# Antibody variants against an OmpR/PhoB-type domain

The target is an OmpR/PhoB-type domain-containing protein from Actinomycetota, and the sequence used here may be just one domain of it. The binding site spans a helical surface and the loops beside it.

Target sequence: MIVGEHKKMSSTTSGLSPQEHAVYSVLETHKGRVVSRYNLVREAQLTELSDRRCDALISAIRGHLGSDRIVTVRRRGWMLTD

Starting antibody Fv, heavy and light variable domains: VH: QVQLQQSGPELVRPGASVKMSCKASGYTFTSNNIHWVKQRPGQALEWIGMITPKSGLITLNQKFRGKATLNVDKSSNTAYMQLSSLTSEDSAVYYCARGYVGMNYWGQGTTLTVSS VL: DIQMTQSPASLSASVGETVTITCRASENIENTLTWYQQKQGKSPQLLVYNTKNLGEGVPSRFSGSGSGTQFSLKINSLQPEDFGGYFCQHTFSSTVTFGGGTKLEVK

Predicted complex (target, then binder):
């Protein structure tokens, strides 16, 4: 038991890639707000990421969180919800 | 200036556990990811895993499942790694590093020596 | 796991020369290739991420290229501070792997 760290300990292992972790971190930073594809790729430092690859990263994250935690907002981007 | 300050060297016996720390400063700790990397003398880098500090979400290299445990303490901007059931194969320098896809800031390393 | 194979393992060169180091991935990793420099006894330092993007403060004599499975790091007009170790890395899959490294030595 690590003193002073009980509330901060993590036991969750996701299997997500570094790119998927990066996308998740950006969405989490903006939780409850829509993040455009352009801003998502830029903030996650995923330069020259194809639209297809970006969609695959979102799909992988949905597989870990449940499909209703990330909302696609038509023509605007994605939003991580509560 | 971004800094990752790692805990000091450790000399431990086989079978023990050790906990290393990585204190981040100069940026918002929860706005980026922390990786842990092993380097044995004269050998290539070996990735242990990563953690997202805000959520605590972890990915471990399969090789280190059951060996390494990753945690963060957001209140102290510190990432931790515990290594268990130590053997001589665990003797190495261990780095923490910040980044999403490129690890752009690295700690100075923690040297672990496992010796009978 | 995706294996990263660097070549050459060792390279001798003189100040002012141009050198190229290669990295091959066992599978298509798209553009997720990163290069690091590591001086003996020191932490690695980011040189290039996503194949060709220079890290902050990295001199323009460094350049990265490639795609898919074949990647290169080129160092134009070597400076004394460029001698040391170089590693490639991918971030395409859930297990990150590094290349075995290239030691760049002064001739």
């Amino acid at each position: 038991m690590i003193v002073g760290e009980h509330k901060k300990m993590s036991s969750t292992t996701s299997g997500l890639s570094p790119q998927e972790h990066a996308v998740y971190s950006v969405l989490e930073t903006h939780k409850g707000r829509v993040v455009s594809r352009y801003n998502l790729v830029r903030e996650a430092q995923l330069t020259e990421l194809s639209d297809r690859r970006c969609d695959a990263l979102i799909s992988a994250i949905r597989g870990h969180l449940g499909s209703d935690r990330i909302v696609t907002v038509r023509r605007r981007g994605w939003m991580l919800t509560d | 200036q971004v800094q990752l300050q790692q805990s000091g060297p450790e000399l431990v016996r086989p079978g023990a556990s050790v906990k290393m720390s990585c204190k981040a400063s100069g940026y918002t700790f929860t706005s980026n990811n922390i990786h842990w990397v092993k380097q044995r003398p004269g050998q290539a880098l070996e990735w242990i895993g990563m953690i997202t500090p805000k959520s605590g979400l972890i990915t471990l290299n399969q090789k280190f499942r059951g060996k390494a445990t990753l945690n963060v303490d957001k209140s102290s901007n510190t990432a931790y790694m515990q290594l268990s059931s130590l053997t001589s194969e665990d003797s190495a320098v261990y780095y923490c590093a910040r980044g999403y896809v490129g690890m752009n800031y690295w700690g100075q390393g923690t040297t672990l020596t496992v010796s009978s | 796991d995706i294996q990263m194979t660097q070549s050459p393992a060792s390279l001798s060169a003189s100040v002012g020369e141009t050198v190229t180091i290669t990295c091959r991935a066992s599978e298509n990793i798209e553009n997720t290739l990163t290069w690091y420099q590591q001086k003996q006894g020191k932490s690695p330092q980011l040189l290039v991420y996503n194949t060709k993007n220079l890290g902050e403060g990295v001199p323009s004599r460094f350049s990265g290229s490639g795609s898919g499975t074949q990647f290169s790091l080129k160092i134009n007009s070597l400076q004394p501070e460029d001698f040391g170790g170089y590693f490639c890395q991918h971030t395409f899959s859930s297990t990150v792997t590094f290349g075995g490294g290239t030691k760049l030595e002064v001739k």

All structures and outcomes here come from computation, and none has been checked at the bench. Each variant is built on and compared with the baseline, the best design up to that point. Antibody residues are marked heavy or light and numbered sequentially along each chain; unmarked residues belong to the target.

## 1. Heavy T52I and light E30L

Heavy T52I with light E30L is predicted to be severely damaging, and the starting design remains the baseline. Heavy Thr52, in CDR-H2, hydrogen-bonds to His21 and rests against Tyr24, while light Glu30 only grazes Arg53. The variant has no reliable modelled binding position. Losing the heavy-chain hydroxyl may matter, but the mutations are not tested separately.

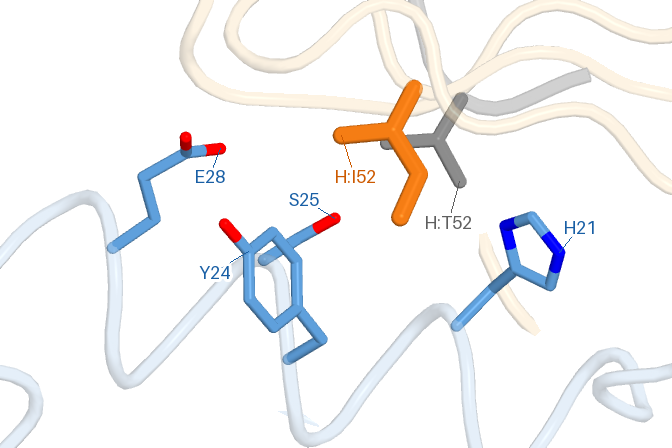
Heavy T52I near His21, Tyr24, Ser25 and Glu28, with the old side chain gray, the new one orange and target residues blue. Dashes in these pictures mark polar contacts in a single prediction; some don't hold up in repeat predictions, and the text doesn't count them.

## 2. Heavy T52S and Y100F

With heavy T52S and Y100F, the modelled interaction gets stronger, and both enter the baseline. Heavy Ser52 keeps a hydroxyl but only brushes His21 and Ser25. In CDR-H3, heavy Phe100 retains the tyrosine's packing against Ala22 and Ser25, though not Ala44. Heavy Lys54 also loses its hydrogen bond to the Glu28 backbone. These thinner contacts do not explain the gain.

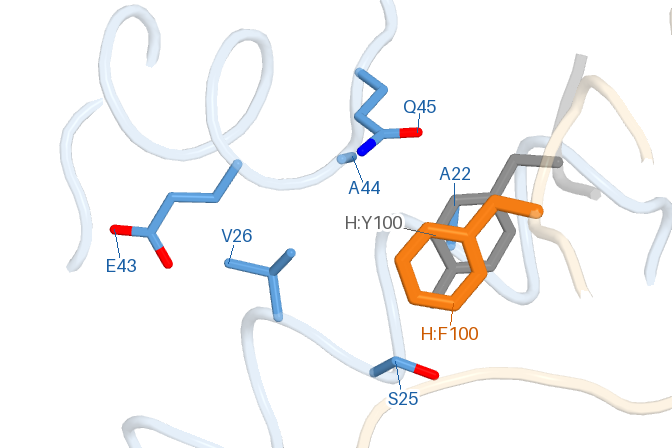
Heavy Y100F beside Ala22, Ser25, Val26 and Ala44.

## 3. Heavy K54L and I58F

Combining heavy K54L and I58F is computed to be favorable, so this variant becomes the baseline. Heavy Leu54 lies against Glu28, as the lysine does, and also reaches Thr29. Heavy position 58 makes only glancing contact with either side chain. Elsewhere, heavy His35 meets Pro18, and heavy Val101 trades Gln19 for Gln45. Either mutation could account for the improvement.

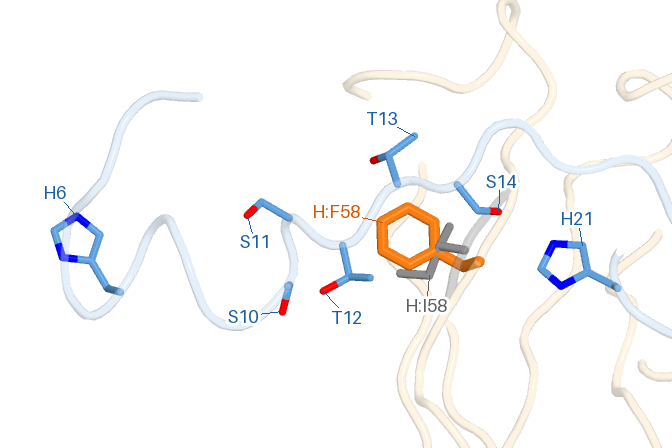
Heavy I58F with the Ser10–Ser14 stretch and His21.

## 4. Light T91A

Light T91A outperforms the baseline in silico and is carried forward. Both side chains at this CDR-L3 position touch Pro18, but with alanine the antibody shifts on the target. Heavy Trp47 replaces heavy His35 against Pro18, and heavy Val101 regains Gln19. Light Glu30 exchanges a salt bridge with Arg53 for a hydrogen bond to the Ser50 backbone. The smaller residue may let the antibody settle better around the proline.

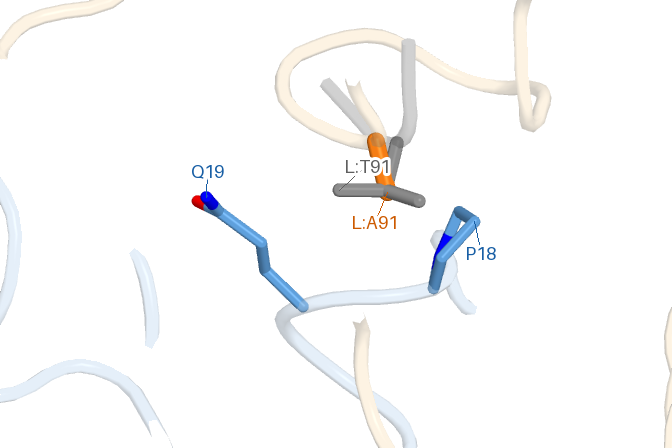
Light T91A next to Pro18 and Gln19.

## 5. Heavy F58I

Predicted affinity is lower with the reversion heavy F58I, and the baseline keeps phenylalanine. In the shifted complex, heavy Phe58 lies along Ser11, Thr12 and Thr13, while its backbone hydrogen-bonds to Thr12 and Ser14. Isoleucine retains only packing against Thr12. Its beta-branched shape may fit this arrangement poorly, although it does make those backbone bonds in the starting design.

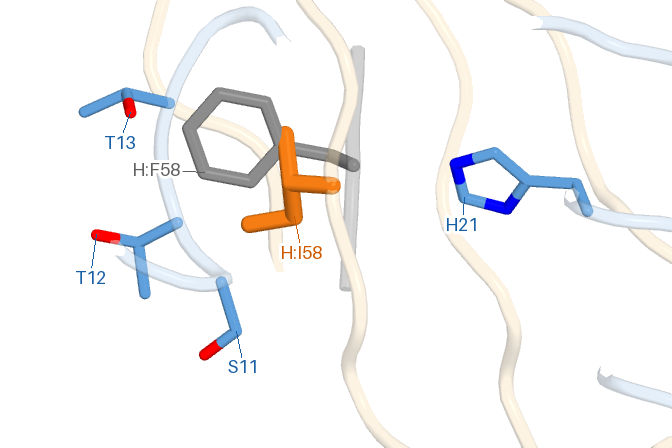
Heavy F58I beside Ser11, Thr12, Thr13 and His21.

## 6. Heavy F58L and light N50S

Heavy F58L plus light N50S is predicted to be tolerated, leaving the baseline as it is. Heavy Leu58 loses Ser11 but preserves the backbone bonds and the packing on Thr12 and Thr13. Light Ser50 keeps the asparagine's bond to the Gln45 backbone and adds contact with Thr47. New hydrogen bonds from heavy Ser52 and heavy Ser55 to Glu28 may offset packing lost at Pro18 and Gln45.

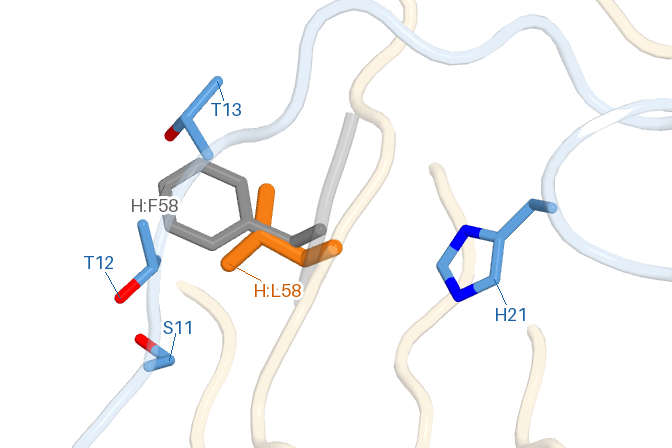
Heavy F58L alongside Ser11, Thr12, Thr13 and His21.

## 7. Heavy T59A

The modelled interaction gets weaker with heavy T59A, which is dropped. Heavy Thr59 hydrogen-bonds to Ser14, His21 and the Leu16 backbone, linking the target's loop and helix. Alanine has no hydroxyl and hardly reaches these residues, which probably explains the loss.

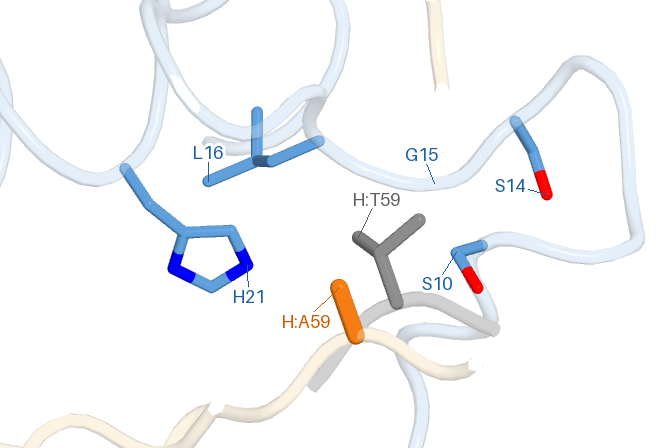
Heavy T59A among Ser14, Gly15, Leu16 and His21.

## 8. Heavy G102A

Heavy G102A is predicted to be advantageous and joins the baseline. The glycine only skims Gln45, whereas heavy Ala102 hydrogen-bonds to it through the backbone. Heavy Ser52 gains bonds to His21 and Ser25, and heavy Met50 reaches Ala22, although heavy Thr59 lets go of Leu16. Alanine is less flexible than glycine and may hold CDR-H3 in a suitable shape.

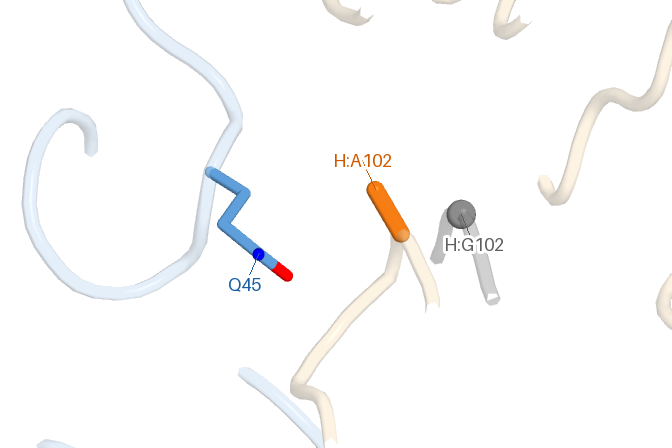
Heavy G102A next to Gln45.

## 9. Heavy L54S

Predicted affinity is essentially unchanged by heavy L54S, so the baseline stands. Serine gives up the leucine's packing against Glu28 and Thr29, keeping only a faint touch on Glu28. That packing apparently contributes little.

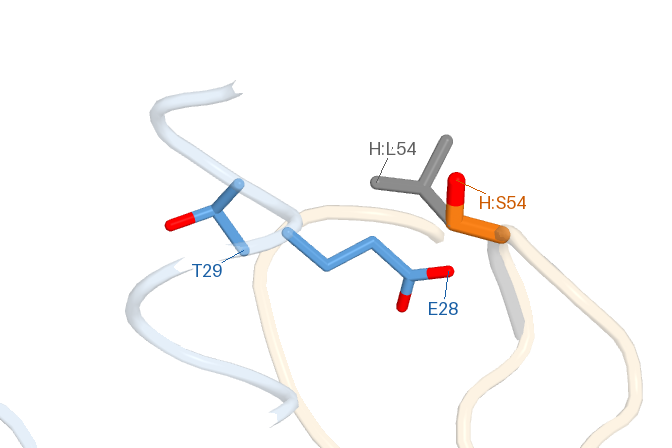
Heavy L54S near Glu28 and Thr29.

## 10. Heavy L57I

Heavy L57I is computed to be neutral and is not adopted. Heavy Leu57 contacts Ser14 and Tyr24; isoleucine keeps only Tyr24, while heavy Thr59 recovers its bond to the Leu16 backbone. Either aliphatic shape seems adequate against the tyrosine ring.

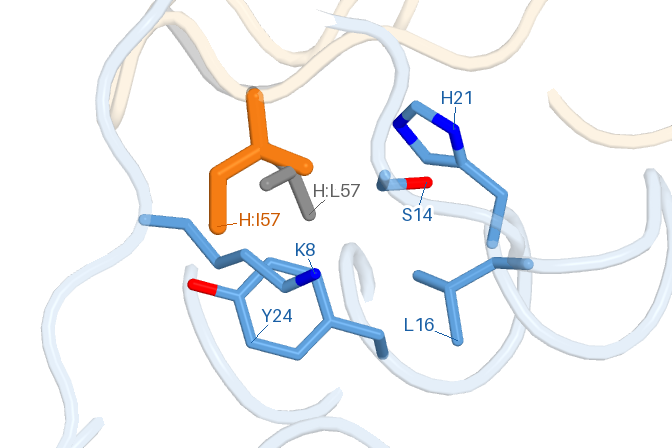
Heavy L57I with Ser14, Leu16, His21 and Tyr24.

## 11. Heavy G99Y

Heavy G99Y underperforms badly in silico and is discarded. Heavy Gly99 has only marginal contact with Gln45, yet tyrosine here leaves the complex without a dependable predicted structure. There may be no room for a ring, or CDR-H3 may need a backbone conformation that glycine permits.

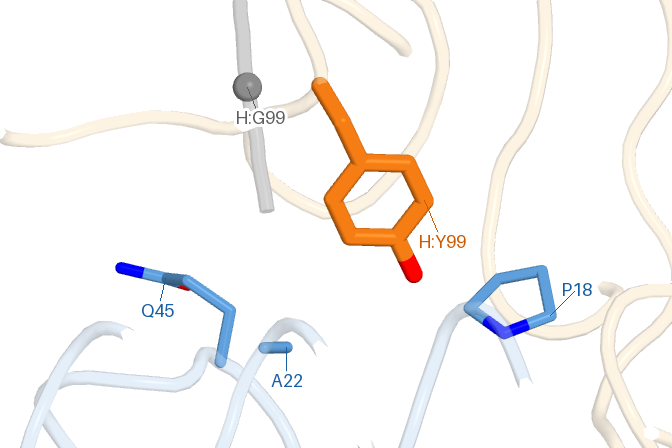
Heavy G99Y near Pro18, Ala22 and Gln45.

## 12. Heavy L54D and F100W

Together, heavy L54D and F100W are computed to be strongly unfavorable, and neither is kept. Heavy Trp100 preserves the phenylalanine's contacts with Ala22, Ser25, Val26, Ala44 and Gln45, and adds a hydrogen bond to the Glu43 backbone. Heavy Asp54, however, replaces leucine's packing with a negative charge close to Glu28. Repulsion is a plausible cause, since uncharged serine is tolerated here. The bulkier ring could also contribute, and contacts with Ala22 and Thr13 are lost elsewhere.

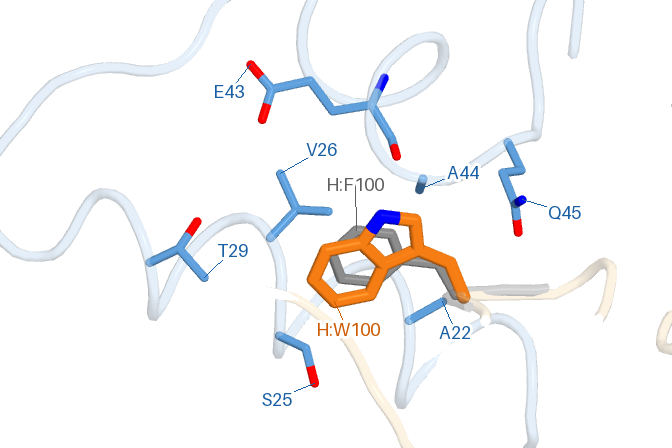
Heavy F100W beside Ala22, Ser25, Val26, Glu43, Ala44 and Gln45.

## 13. Heavy L57Y

In silico, heavy L57Y performs about as well as the baseline, which is retained. Tyrosine sits against Ser14 and Tyr24 just as leucine does. Heavy Gly56 and heavy Phe58 gain backbone bonds to Thr12, while heavy Leu60 and heavy Arg65 release Thr13. The loop contacts appear to be redistributed with no net benefit.

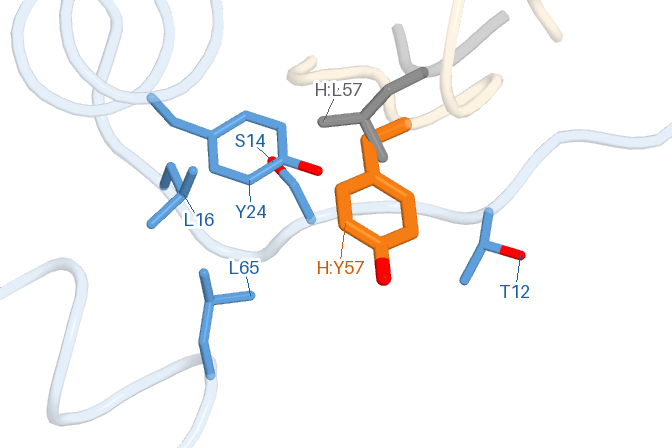
Heavy L57Y near Thr12, Ser14, Leu16 and Tyr24.

## 14. Heavy S55G and A102I

Heavy S55G with heavy A102I makes little difference to the modelled interaction, and the baseline stays. Heavy Gly55 loses the serine's side-chain bond to Glu28 but keeps the backbone one. Heavy Ile102 likewise keeps its backbone bond to Gln45 and adds packing there. The backbone bonds may be what matters, or the two mutations may cancel.

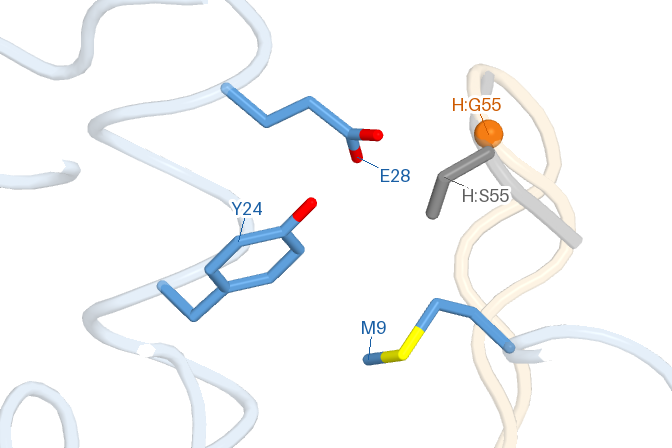
Heavy S55G with Met9, Tyr24 and Glu28.

## 15. Heavy S31G

Heavy S31G is predicted to be tolerated without benefit and is not carried forward. Serine and glycine both just brush Thr29, suggesting that this CDR-H1 position is peripheral.

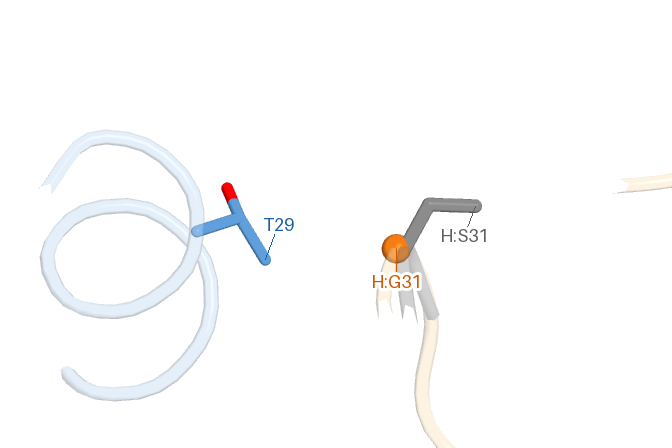
Heavy S31G near Thr29.

## 16. Heavy M50R and T59K

Predicted affinity is far lower for heavy M50R with heavy T59K, so the baseline is unchanged. Heavy Met50 covers Pro18, His21 and Ala22, and heavy Thr59 bonds to Ser14 and His21. The variant cannot be placed on the target with confidence. Long, positively charged side chains probably crowd this closely packed, largely uncharged patch, though their separate effects are unknown.

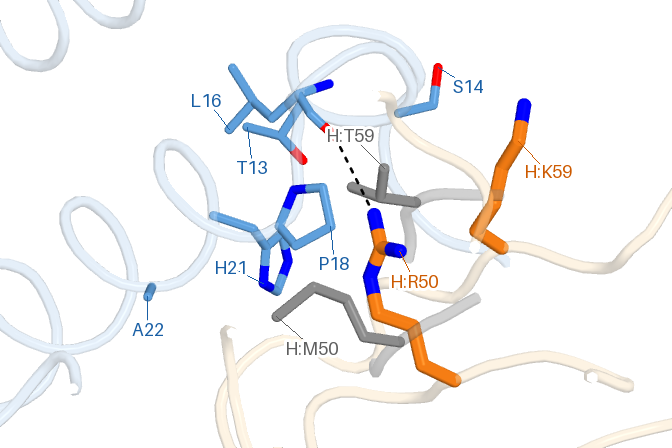
Heavy M50R and T59K around Ser14, Leu16, Pro18, His21 and Ala22.

## 17. Heavy F58M

With heavy F58M, the modelled interaction holds roughly steady, and phenylalanine stays in the baseline. Methionine loses Thr13 and some hydrogen bonding to Ser14, but still lies along Ser11 and Thr12 and pairs with the Ser14 backbone. An aromatic ring therefore seems unnecessary here.

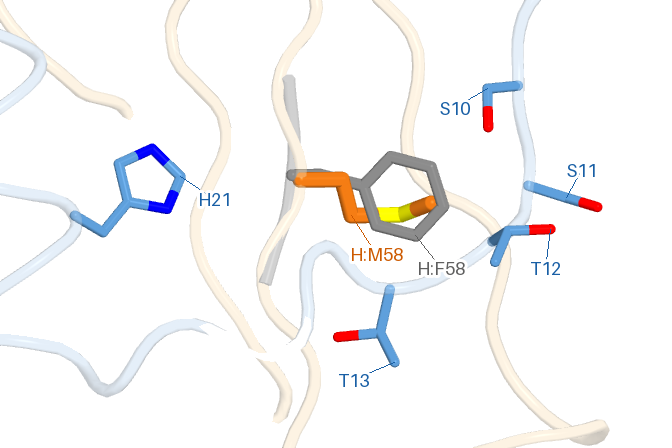
Heavy F58M along Ser11, Thr12 and Thr13.

## The resulting design

The best design is variant 8, carrying heavy T52S, K54L, I58F, Y100F and G102A together with light T91A. It far outperforms the starting antibody in silico, and its interface is modelled with confidence.

Final sequence: VH: QVQLQQSGPELVRPGASVKMSCKASGYTFTSNNIHWVKQRPGQALEWIGMISPLSGLFTLNQKFRGKATLNVDKSSNTAYMQLSSLTSEDSAVYYCARGFVAMNYWGQGTTLTVSS VL: DIQMTQSPASLSASVGETVTITCRASENIENTLTWYQQKQGKSPQLLVYNTKNLGEGVPSRFSGSGSGTQFSLKINSLQPEDFGGYFCQHAFSSTVTFGGGTKLEVK

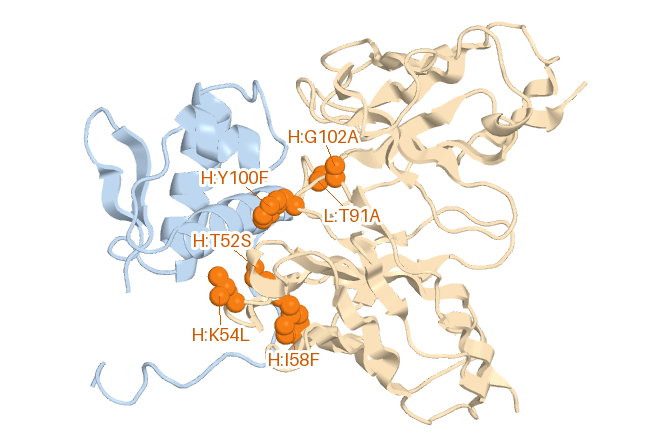
The whole final complex, with the target pale blue, the antibody pale orange and side chains that differ from the start as orange spheres.

## What this target wants from a binder

Around Pro18, His21 and Ala22, the predictions favor uncharged packing from heavy Trp47, heavy Met50, light Val96 and a small residue at light 91. They also favor compact hydroxyl side chains: heavy Thr59 for Ser14 and His21, and heavy Ser52 for His21 and Ser25. Along the Ser11–Ser14 loop, heavy 58 does best with a hydrophobic residue that lacks beta branching and maintains backbone pairing.

In CDR-H3, the predictions favor glycine at heavy 99, phenylalanine at heavy 100 against the helical surface, and alanine over glycine at heavy 102, whose backbone bonds to Gln45. Heavy 31, 54 and 57 allow some variation.

The choices to avoid on this evidence are tyrosine at heavy 99, isoleucine at heavy 58 and removal of the heavy 59 hydroxyl. Paired mutations suggest, less firmly, avoiding negative charge beside Glu28, long cationic residues at heavy 50 and 59, and isoleucine at heavy 52.